The binder covers a mostly helical surface of an EthD domain-containing protein from Sordariomycetes, where aromatic, small and polar side chains lie around a short loop. It is an 89-residue minibinder that meets this surface mainly with its third helix and the loop before it. Nothing here is measured in a lab: structures and outcomes alike are computed predictions.

Target: MTYSVLIFTYRKPGTTPEQFRAHYESSHVPLIKEIVGKHFPLSHTRRYIHRTVGKAEGTERNAKSPASVLMGTQADFEYDALAELTFPDVGAFQTFFSIAQQPKNAARIAADEEKFLDRSKTSAVIVGETLVATK

Starting design: SRFEELERRLEGLYEEAEELEAREDLSPEEGAREAKKILKRVQAFAKEAGLDDYNIFADVDLTPEELVLFLRYFSGNFRFLLGVPEQAR

Modelled complex:
């Protein structure tokens, strides 16, 4: 049974959604891969909230970058990205996380996060089950 | 609660690291020595908190800036770290 974690991230104040995405893709994910090597997850997916240029009510952080909301409110989608990391098992995740927590590695990761993330808002959660219905 | 007590102790170590980083009267070597003293206390604290399994105990030299960055990352994950070992066992 695979082990998955979701990570919700918010762009650093004063940056654009494009700058956030560019940094996440070109710097942050490569850095994580460099640090953890073969312990990189089976998959690391990033899903970016679709945003437009415009005015939005109900959100301060995204007042000029509204989410394309189908149902709910702007406040429901203040995060800019949802990442899912999937590992073969919990032990693989623990090894990955343990390497990231080593002091030199953690310092490098944190330094990169401060360039593009609002770390005060970052959150993560364990996925219970992943079930798929297809056509 | 025990978790709140641990959080307060960790915040104290983080504040010490920030104070060290803000000092302008230390050579790089002095700063690294002071940072290592704080790191060792963080590692002892981690053992008391039951985080032995996450092996943050590498004997490394950090600058004061690196120590602060490490502690921001470690403290941000602290609640999760305490939960994962129990769930994995």
């Amino acid at each position: 049974m695979t082990y998955s974690v979701l990570i919700f991230t918010y762009r650093k104040p004063g940056t654009t959604p494009e700058q956030f995405r560019a940094h996440y893709e070109s710097s942050h994910v490569p850095l994580i891969k460099e640090i953890v090597g073969k312990h990189f997850p089976l998959s690391h997916t990033r899903r970016y909230i679709h945003r437009t240029v415009g005015k939005a009510e109900g959100t301060e952080r995204n007042a000029k970058s509204p989410a394309s909301v189908l149902m709910g409110t702007q406040a429901d989608f203040e995060y800019d990205a949802l990442a899912e990391l999937t590992f073969p098992d919990v032990g693989a995740f623990q090894t990955f996380f343990s390497i990231a927590q080593q002091p030199k590695n953690a310092a490098r990761i944190a330094a990169d996060e401060e360039k593009f993330l609002d770390r005060s808002k970052t959150s993560a959660v364990i996925v219970g089950e992943t079930l798929v219905a297809t056509k | 609660s025990r978790f709140e007590e641990l959080e307060r102790r960790l915040e104290g170590l983080y504040e010490e690291a920030e104070e060290l980083e803000a000092r302008e009267d230390l050579s790089p070597e002095e700063g690294a020595r002071e940072a290592k003293k704080i790191l060792k206390r963080v590692q002892a604290f981690a053992k008391e908190a039951g985080l032995d399994d996450y092996n943050i105990f590498a004997d490394v030299d950090l600058t004061p800036e690196e120590l602060v960055l490490f502690l921001r990352y470690f403290s941000g994950n602290f609640r999760f770290l305490l939960g994962v070992p129990e769930q994995a066992r």

Each trial mutates the template, meaning the best design so far, and is compared with it.

Problem: What does L62F, in the binder's loop, do to the complex?

Solution: It is predicted to destabilize it. Leu62 rests against the target's Pro103 and Lys104, whereas the variant cannot be placed with confidence. A rigid ring may fit there less well than leucine.

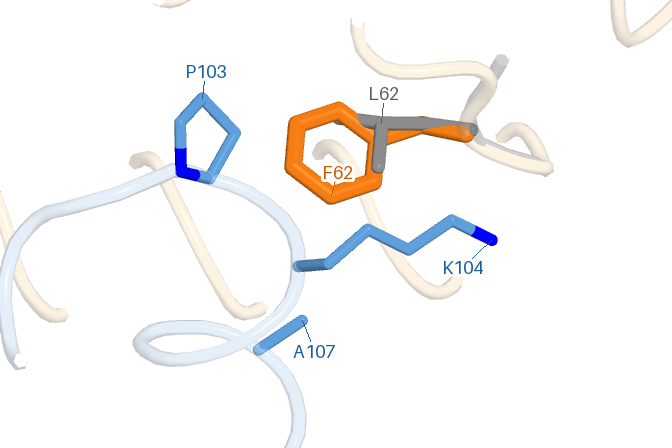
L62F laid onto the template's pose by target Pro103, Lys104 and Ala107, with the old side chain gray, the new orange and target residues blue. In every panel, a dashed line is a polar contact in that particular model; a bond that most other predictions lack is treated as absent in the text.

Problem: How does L62S fare together with F80Y in helix 3?

Solution: The pair comes out behind in the prediction, with no reliable pose. Serine shortens the side chain at target Pro103 and Lys104, and tyrosine adds a hydroxyl where Phe80 meets the target's hydrophobic Phe93, Phe97 and Ile126. Either could be responsible.

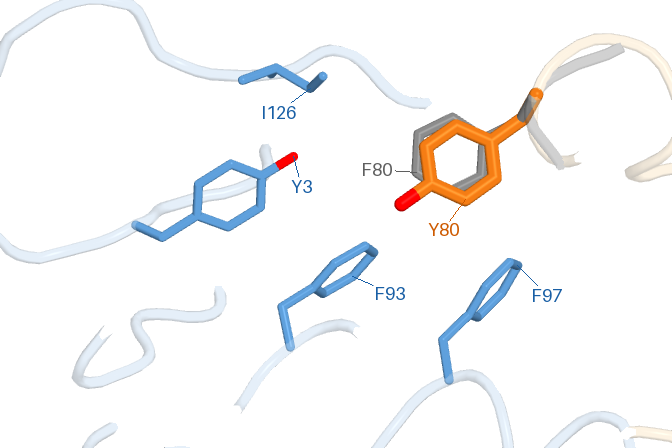
F80Y laid onto the template's pose, by target Tyr3, Phe93, Phe97 and Ile126.

Problem: What follows from F57N, in the loop?

Solution: It is predicted to strengthen binding greatly, and becomes the template. Phe57 has no lasting target contact, but Asn57 makes a backbone hydrogen bond with target Gln102. Binder Tyr54 and Asn55 gain such bonds too, and Ile56 reaches target Pro103. Asparagine readily adopts turn conformations, so it may help the whole loop settle against the target.

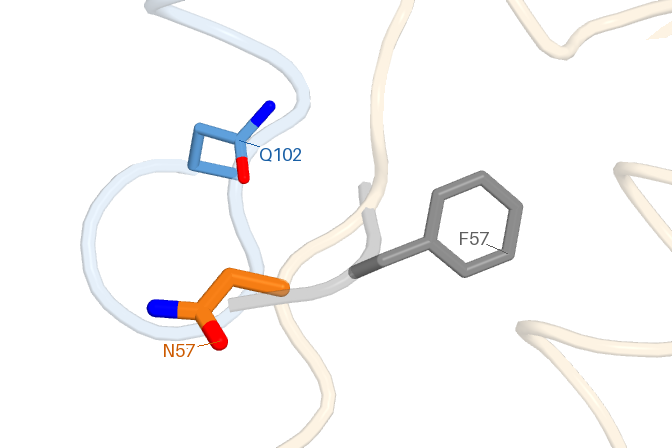
F57N beside target Gln102.

Problem: What happens when Y73W enlarges a ring on helix 3?

Solution: Binding is predicted to weaken. Tryptophan keeps tyrosine's contacts with target Gln101, Ala106, Ile109 and Ala110, adding Phe97, Ala100 and a hydrogen bond to Glu113. However, binder Tyr54 loses its backbone bond to target Ser98, and binder Arg72 its packing against target Glu114. These losses may offset the local gains.

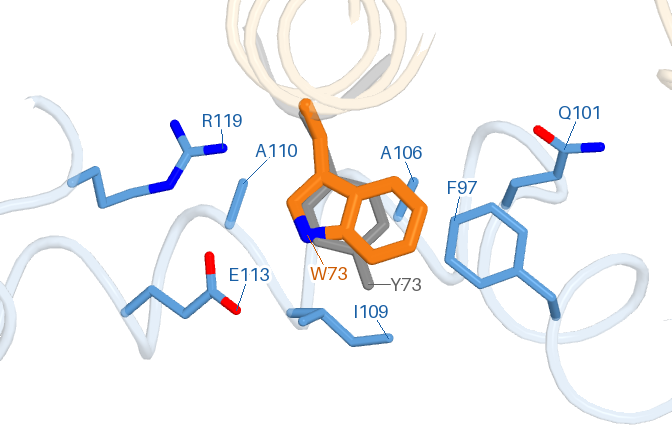
Y73W among target Phe97, Gln101, Ile109 and Glu113.

Problem: How does L69W, on the same helix, compare?

Solution: It comes out behind in the prediction. Leu69 lies across target Ala107, Ala110 and Ala111, and tryptophan extends to Glu114. Binder Arg72 stops packing against that glutamate and nears the like-charged target Arg119, so the cost may lie in disturbing a neighbour.

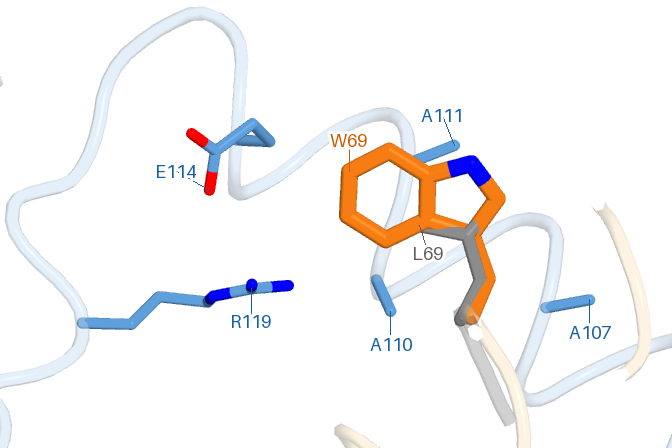
L69W by target Ala107, Ala110, Ala111, Glu114 and Arg119.

Problem: What is the effect of F70L, also in helix 3?

Solution: It is predicted to destabilize the complex severely. Phe70 sits against target Pro103 and Ala106, and with leucine no dependable pose emerges. Aromatic faces pack well against proline, and a smaller, branched side chain probably cannot supply that fit.

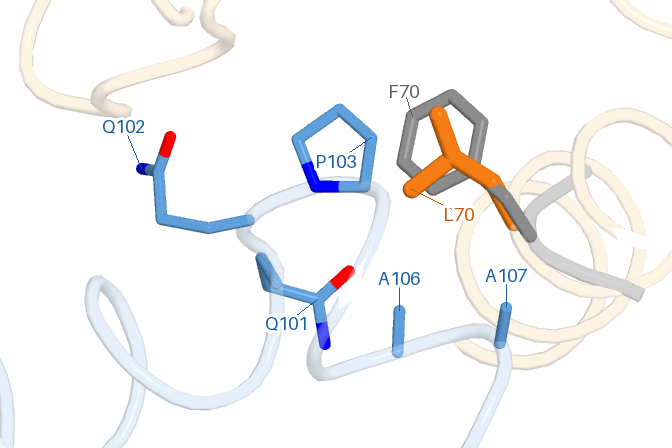
F70L laid onto the template's pose, near target Pro103 and Ala106.

Problem: Does the loop mutation D61Y change anything?

Solution: Predicted binding stays about the same, and Asp61 is kept. Its backbone hydrogen bond with target Lys104 gives way to a glancing contact, and binder Val60 leaves target Pro103. Neither interaction seems decisive.

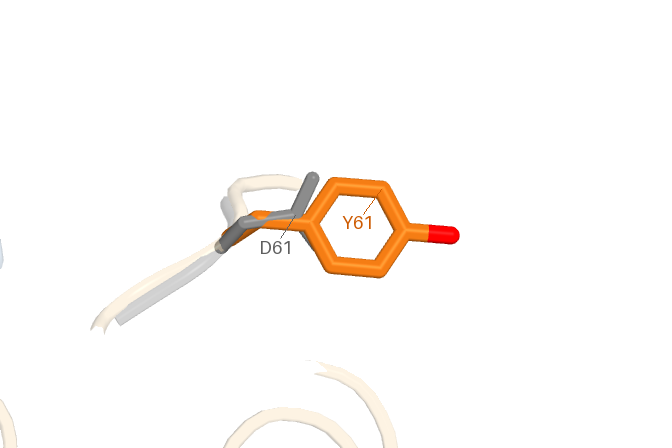
D61Y, with no target residue close enough to draw.

Problem: What do F80M and P85A do together in helix 3?

Solution: They come out far ahead in the prediction, and both enter the template. Met80 keeps target Phe97 but gives up Phe93 and Ile126, while Ala85 grazes target Gln94 where proline has no steady contact. Binder Gln87 gains a hydrogen bond to target Tyr3, and binder Tyr54 trades target Phe97 and its Ser98 bond for Gln94. Removing proline may regularize the helix, and methionine may fit more flexibly, but neither mutation is tested alone.

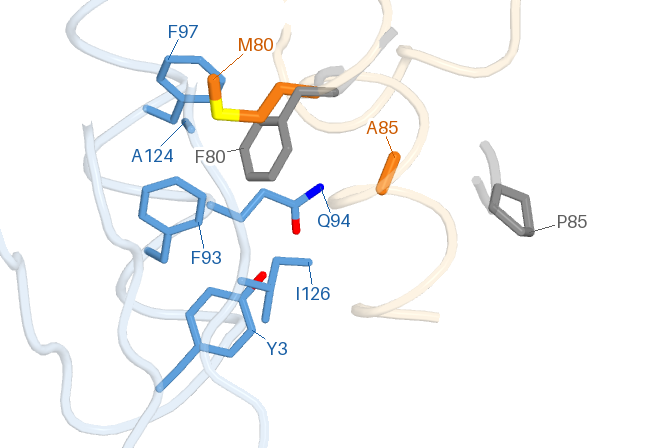
F80M and P85A by target Tyr3, Phe93, Gln94, Phe97 and Ile126.

Problem: What comes of swapping a charge for a ring with R72W in helix 3?

Solution: The prediction is essentially level, so Arg72 stays. Its salt bridge and packing with target Glu114 are exchanged for tryptophan lying against target Arg119, and binder Tyr54 regains its bond to target Ser98. The gains may balance the loss, or the salt bridge may contribute little.

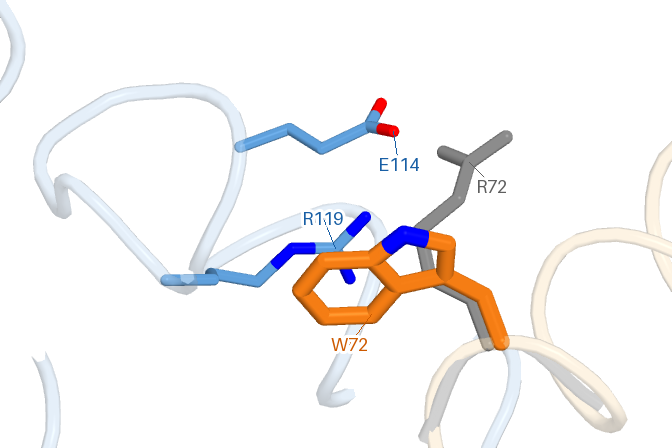
R72W near target Glu114 and Arg119.

Problem: How does the loop respond to I56H?

Solution: The mutation is predicted to weaken binding. Ile56 nestles against target Gln101 and Pro103, while histidine holds no consistent contact, and binder Asn55 loses its backbone bond to target Gln102. The branched hydrophobic side chain probably helps seat the loop for hydrogen bonding.

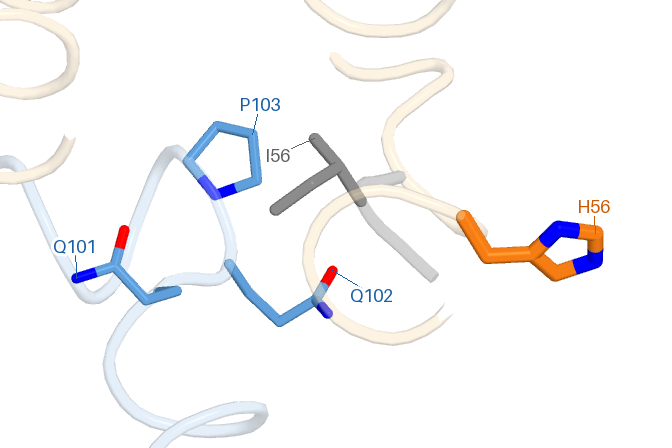
I56H beside target Gln101, Gln102 and Pro103.

Problem: Where does L81Y, in helix 3, leave the design?

Solution: It falls behind in the prediction. Both residues touch target Phe97 and Gln101, but the surroundings shift. Binder Tyr54 and Phe74 gain contacts on that patch, while binder Tyr73 loses target Ala110 and binder Asn77 loses target Phe97. The larger ring may disturb how the helix lies.

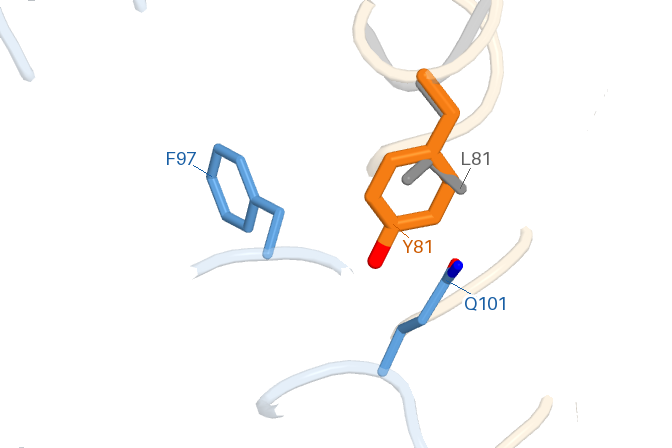
L81Y against target Phe97 and Gln101.

Problem: What does L69W do in the present template?

Solution: This time predicted binding hardly moves, and Leu69 is retained. Tryptophan again adds target Glu114 to the alanine patch, but binder Arg72 loses no packing. The effect of extra bulk here appears to depend on the surrounding design.

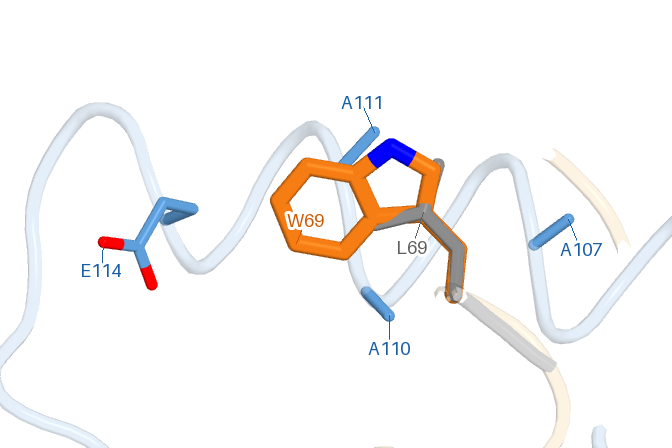
L69W over target Ala107, Ala110, Ala111 and Glu114.

Problem: What happens when G83V adds a side chain to helix 3?

Solution: It is predicted to stabilize the complex and is carried forward. Gly83 has no persistent target contact, and valine only brushes target Ile126. So light a touch hardly explains the gain; replacing a flexible glycine may also steady the helix.

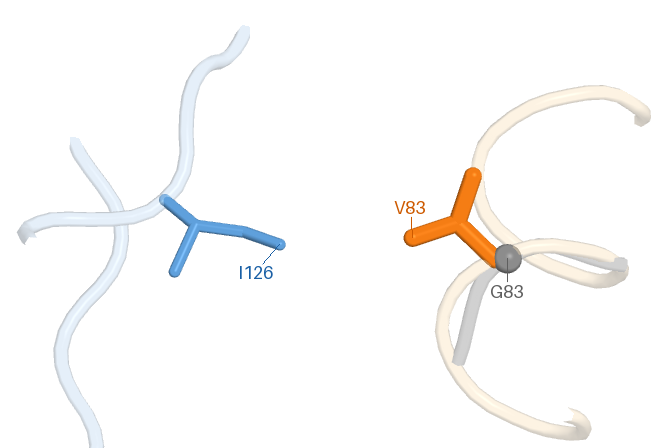
G83V near target Ile126.

Problem: How do N57D in the loop and E65K in helix 3 fare together?

Solution: They draw level with the template in the prediction and are not adopted. Asp57 preserves the backbone bond with target Gln102, binder Val60 picks up target Lys104, and neither residue at binder position 65 holds a target contact. Aspartate may support the same loop shape as asparagine, though the paired effects could cancel.

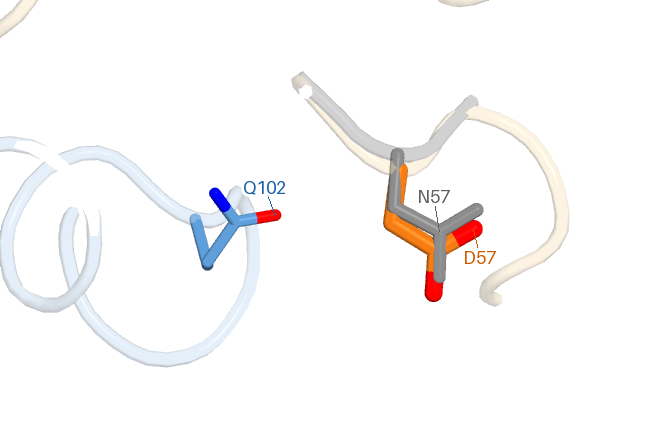
N57D beside target Gln102.

Problem: What does an extra carbon do in the loop mutation V60I?

Solution: It leaves predicted binding much as it is, so Val60 remains. Valine touches target Pro103, and isoleucine reaches Lys104 as well, apparently to little effect.

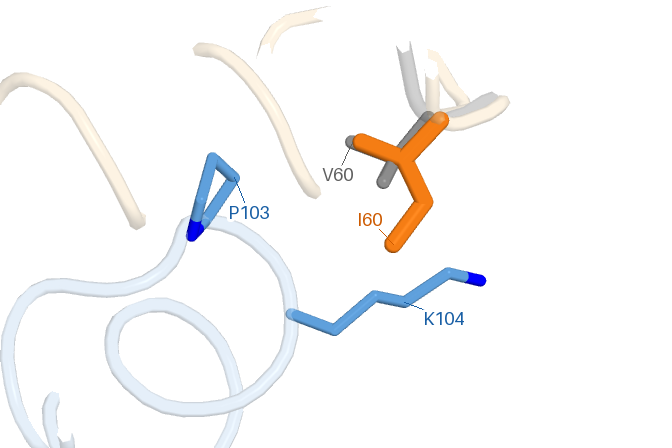
V60I by target Pro103 and Lys104.

Problem: How does Y73W compare on this template?

Solution: The prediction is about even, and Tyr73 stays. Tyrosine now already reaches target Ala100 and Glu113. Tryptophan adds target Phe97 and a hydrogen bond to Glu113, and binder Phe74 and Asn77 gain contacts with target Gln101. The earlier losses do not recur, yet the added contacts bring no advantage.

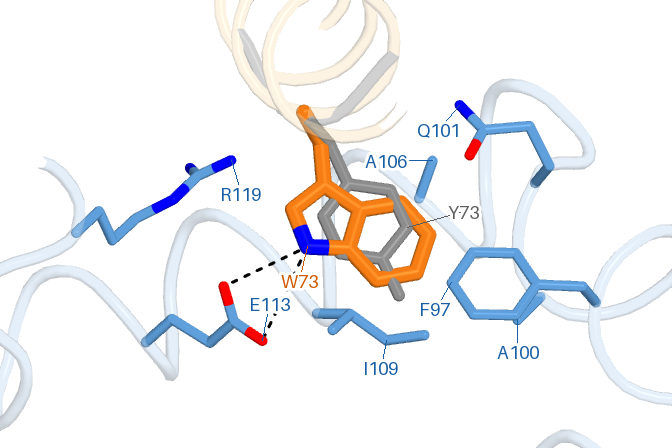
Y73W among target Phe97, Ala100, Gln101, Ile109 and Glu113.

Problem: What results from L62W, in the loop?

Solution: Binding is predicted to weaken sharply. Leucine fits against target Pro103 and Lys104, while the tryptophan variant has no trustworthy placement. Together with L62F, this suggests that the site accommodates aromatic rings poorly.

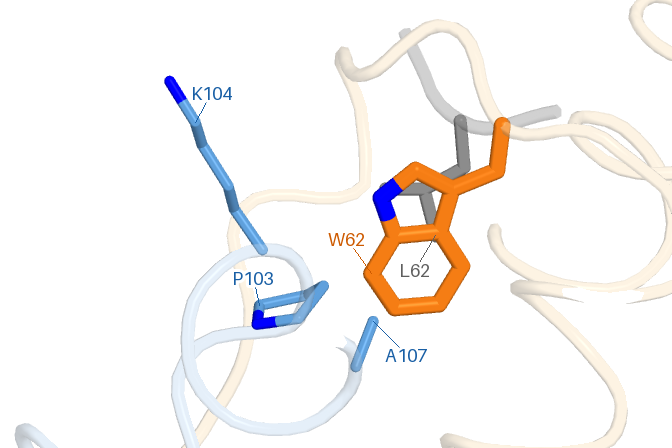
L62W laid onto the template's pose, by target Pro103, Lys104 and Ala107.

The best design carries F57N, F80M, G83V and P85A. It comes out far ahead of the start in the prediction, with a confidently modelled interface.

Final design: SRFEELERRLEGLYEEAEELEAREDLSPEEGAREAKKILKRVQAFAKEAGLDDYNINADVDLTPEELVLFLRYFSGNFRMLLVVAEQAR

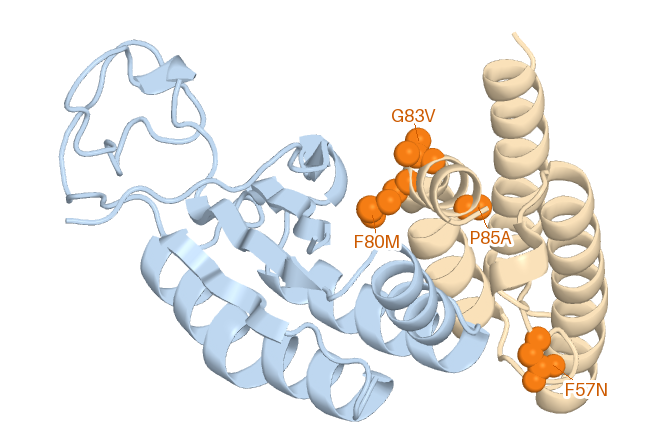
The whole final complex, with the target pale blue, the binder pale orange and side chains that differ from the start as orange spheres.

The predictions favor a binder that closely surrounds the target's Pro103, with isoleucine at binder position 56, leucine at 62 and phenylalanine at 70. They also favor a small polar residue such as asparagine at 57, in a loop that forms backbone hydrogen bonds with target Gln102. Along helix 3, binder Leu69 and Tyr73 cover the target's alanine-rich stretch, and Leu81 meets target Phe97 and Gln101. That end of the helix does best with valine at 83 and with Met80 and Ala85 together.

The substitutions tried at binder positions 60, 61 and 72 make little predicted difference. The changes to avoid are aromatic rings at 62, histidine at 56, leucine at 70 and tyrosine at 81. Tryptophan at 69 or 73 touches more of the target but at best breaks even in the prediction.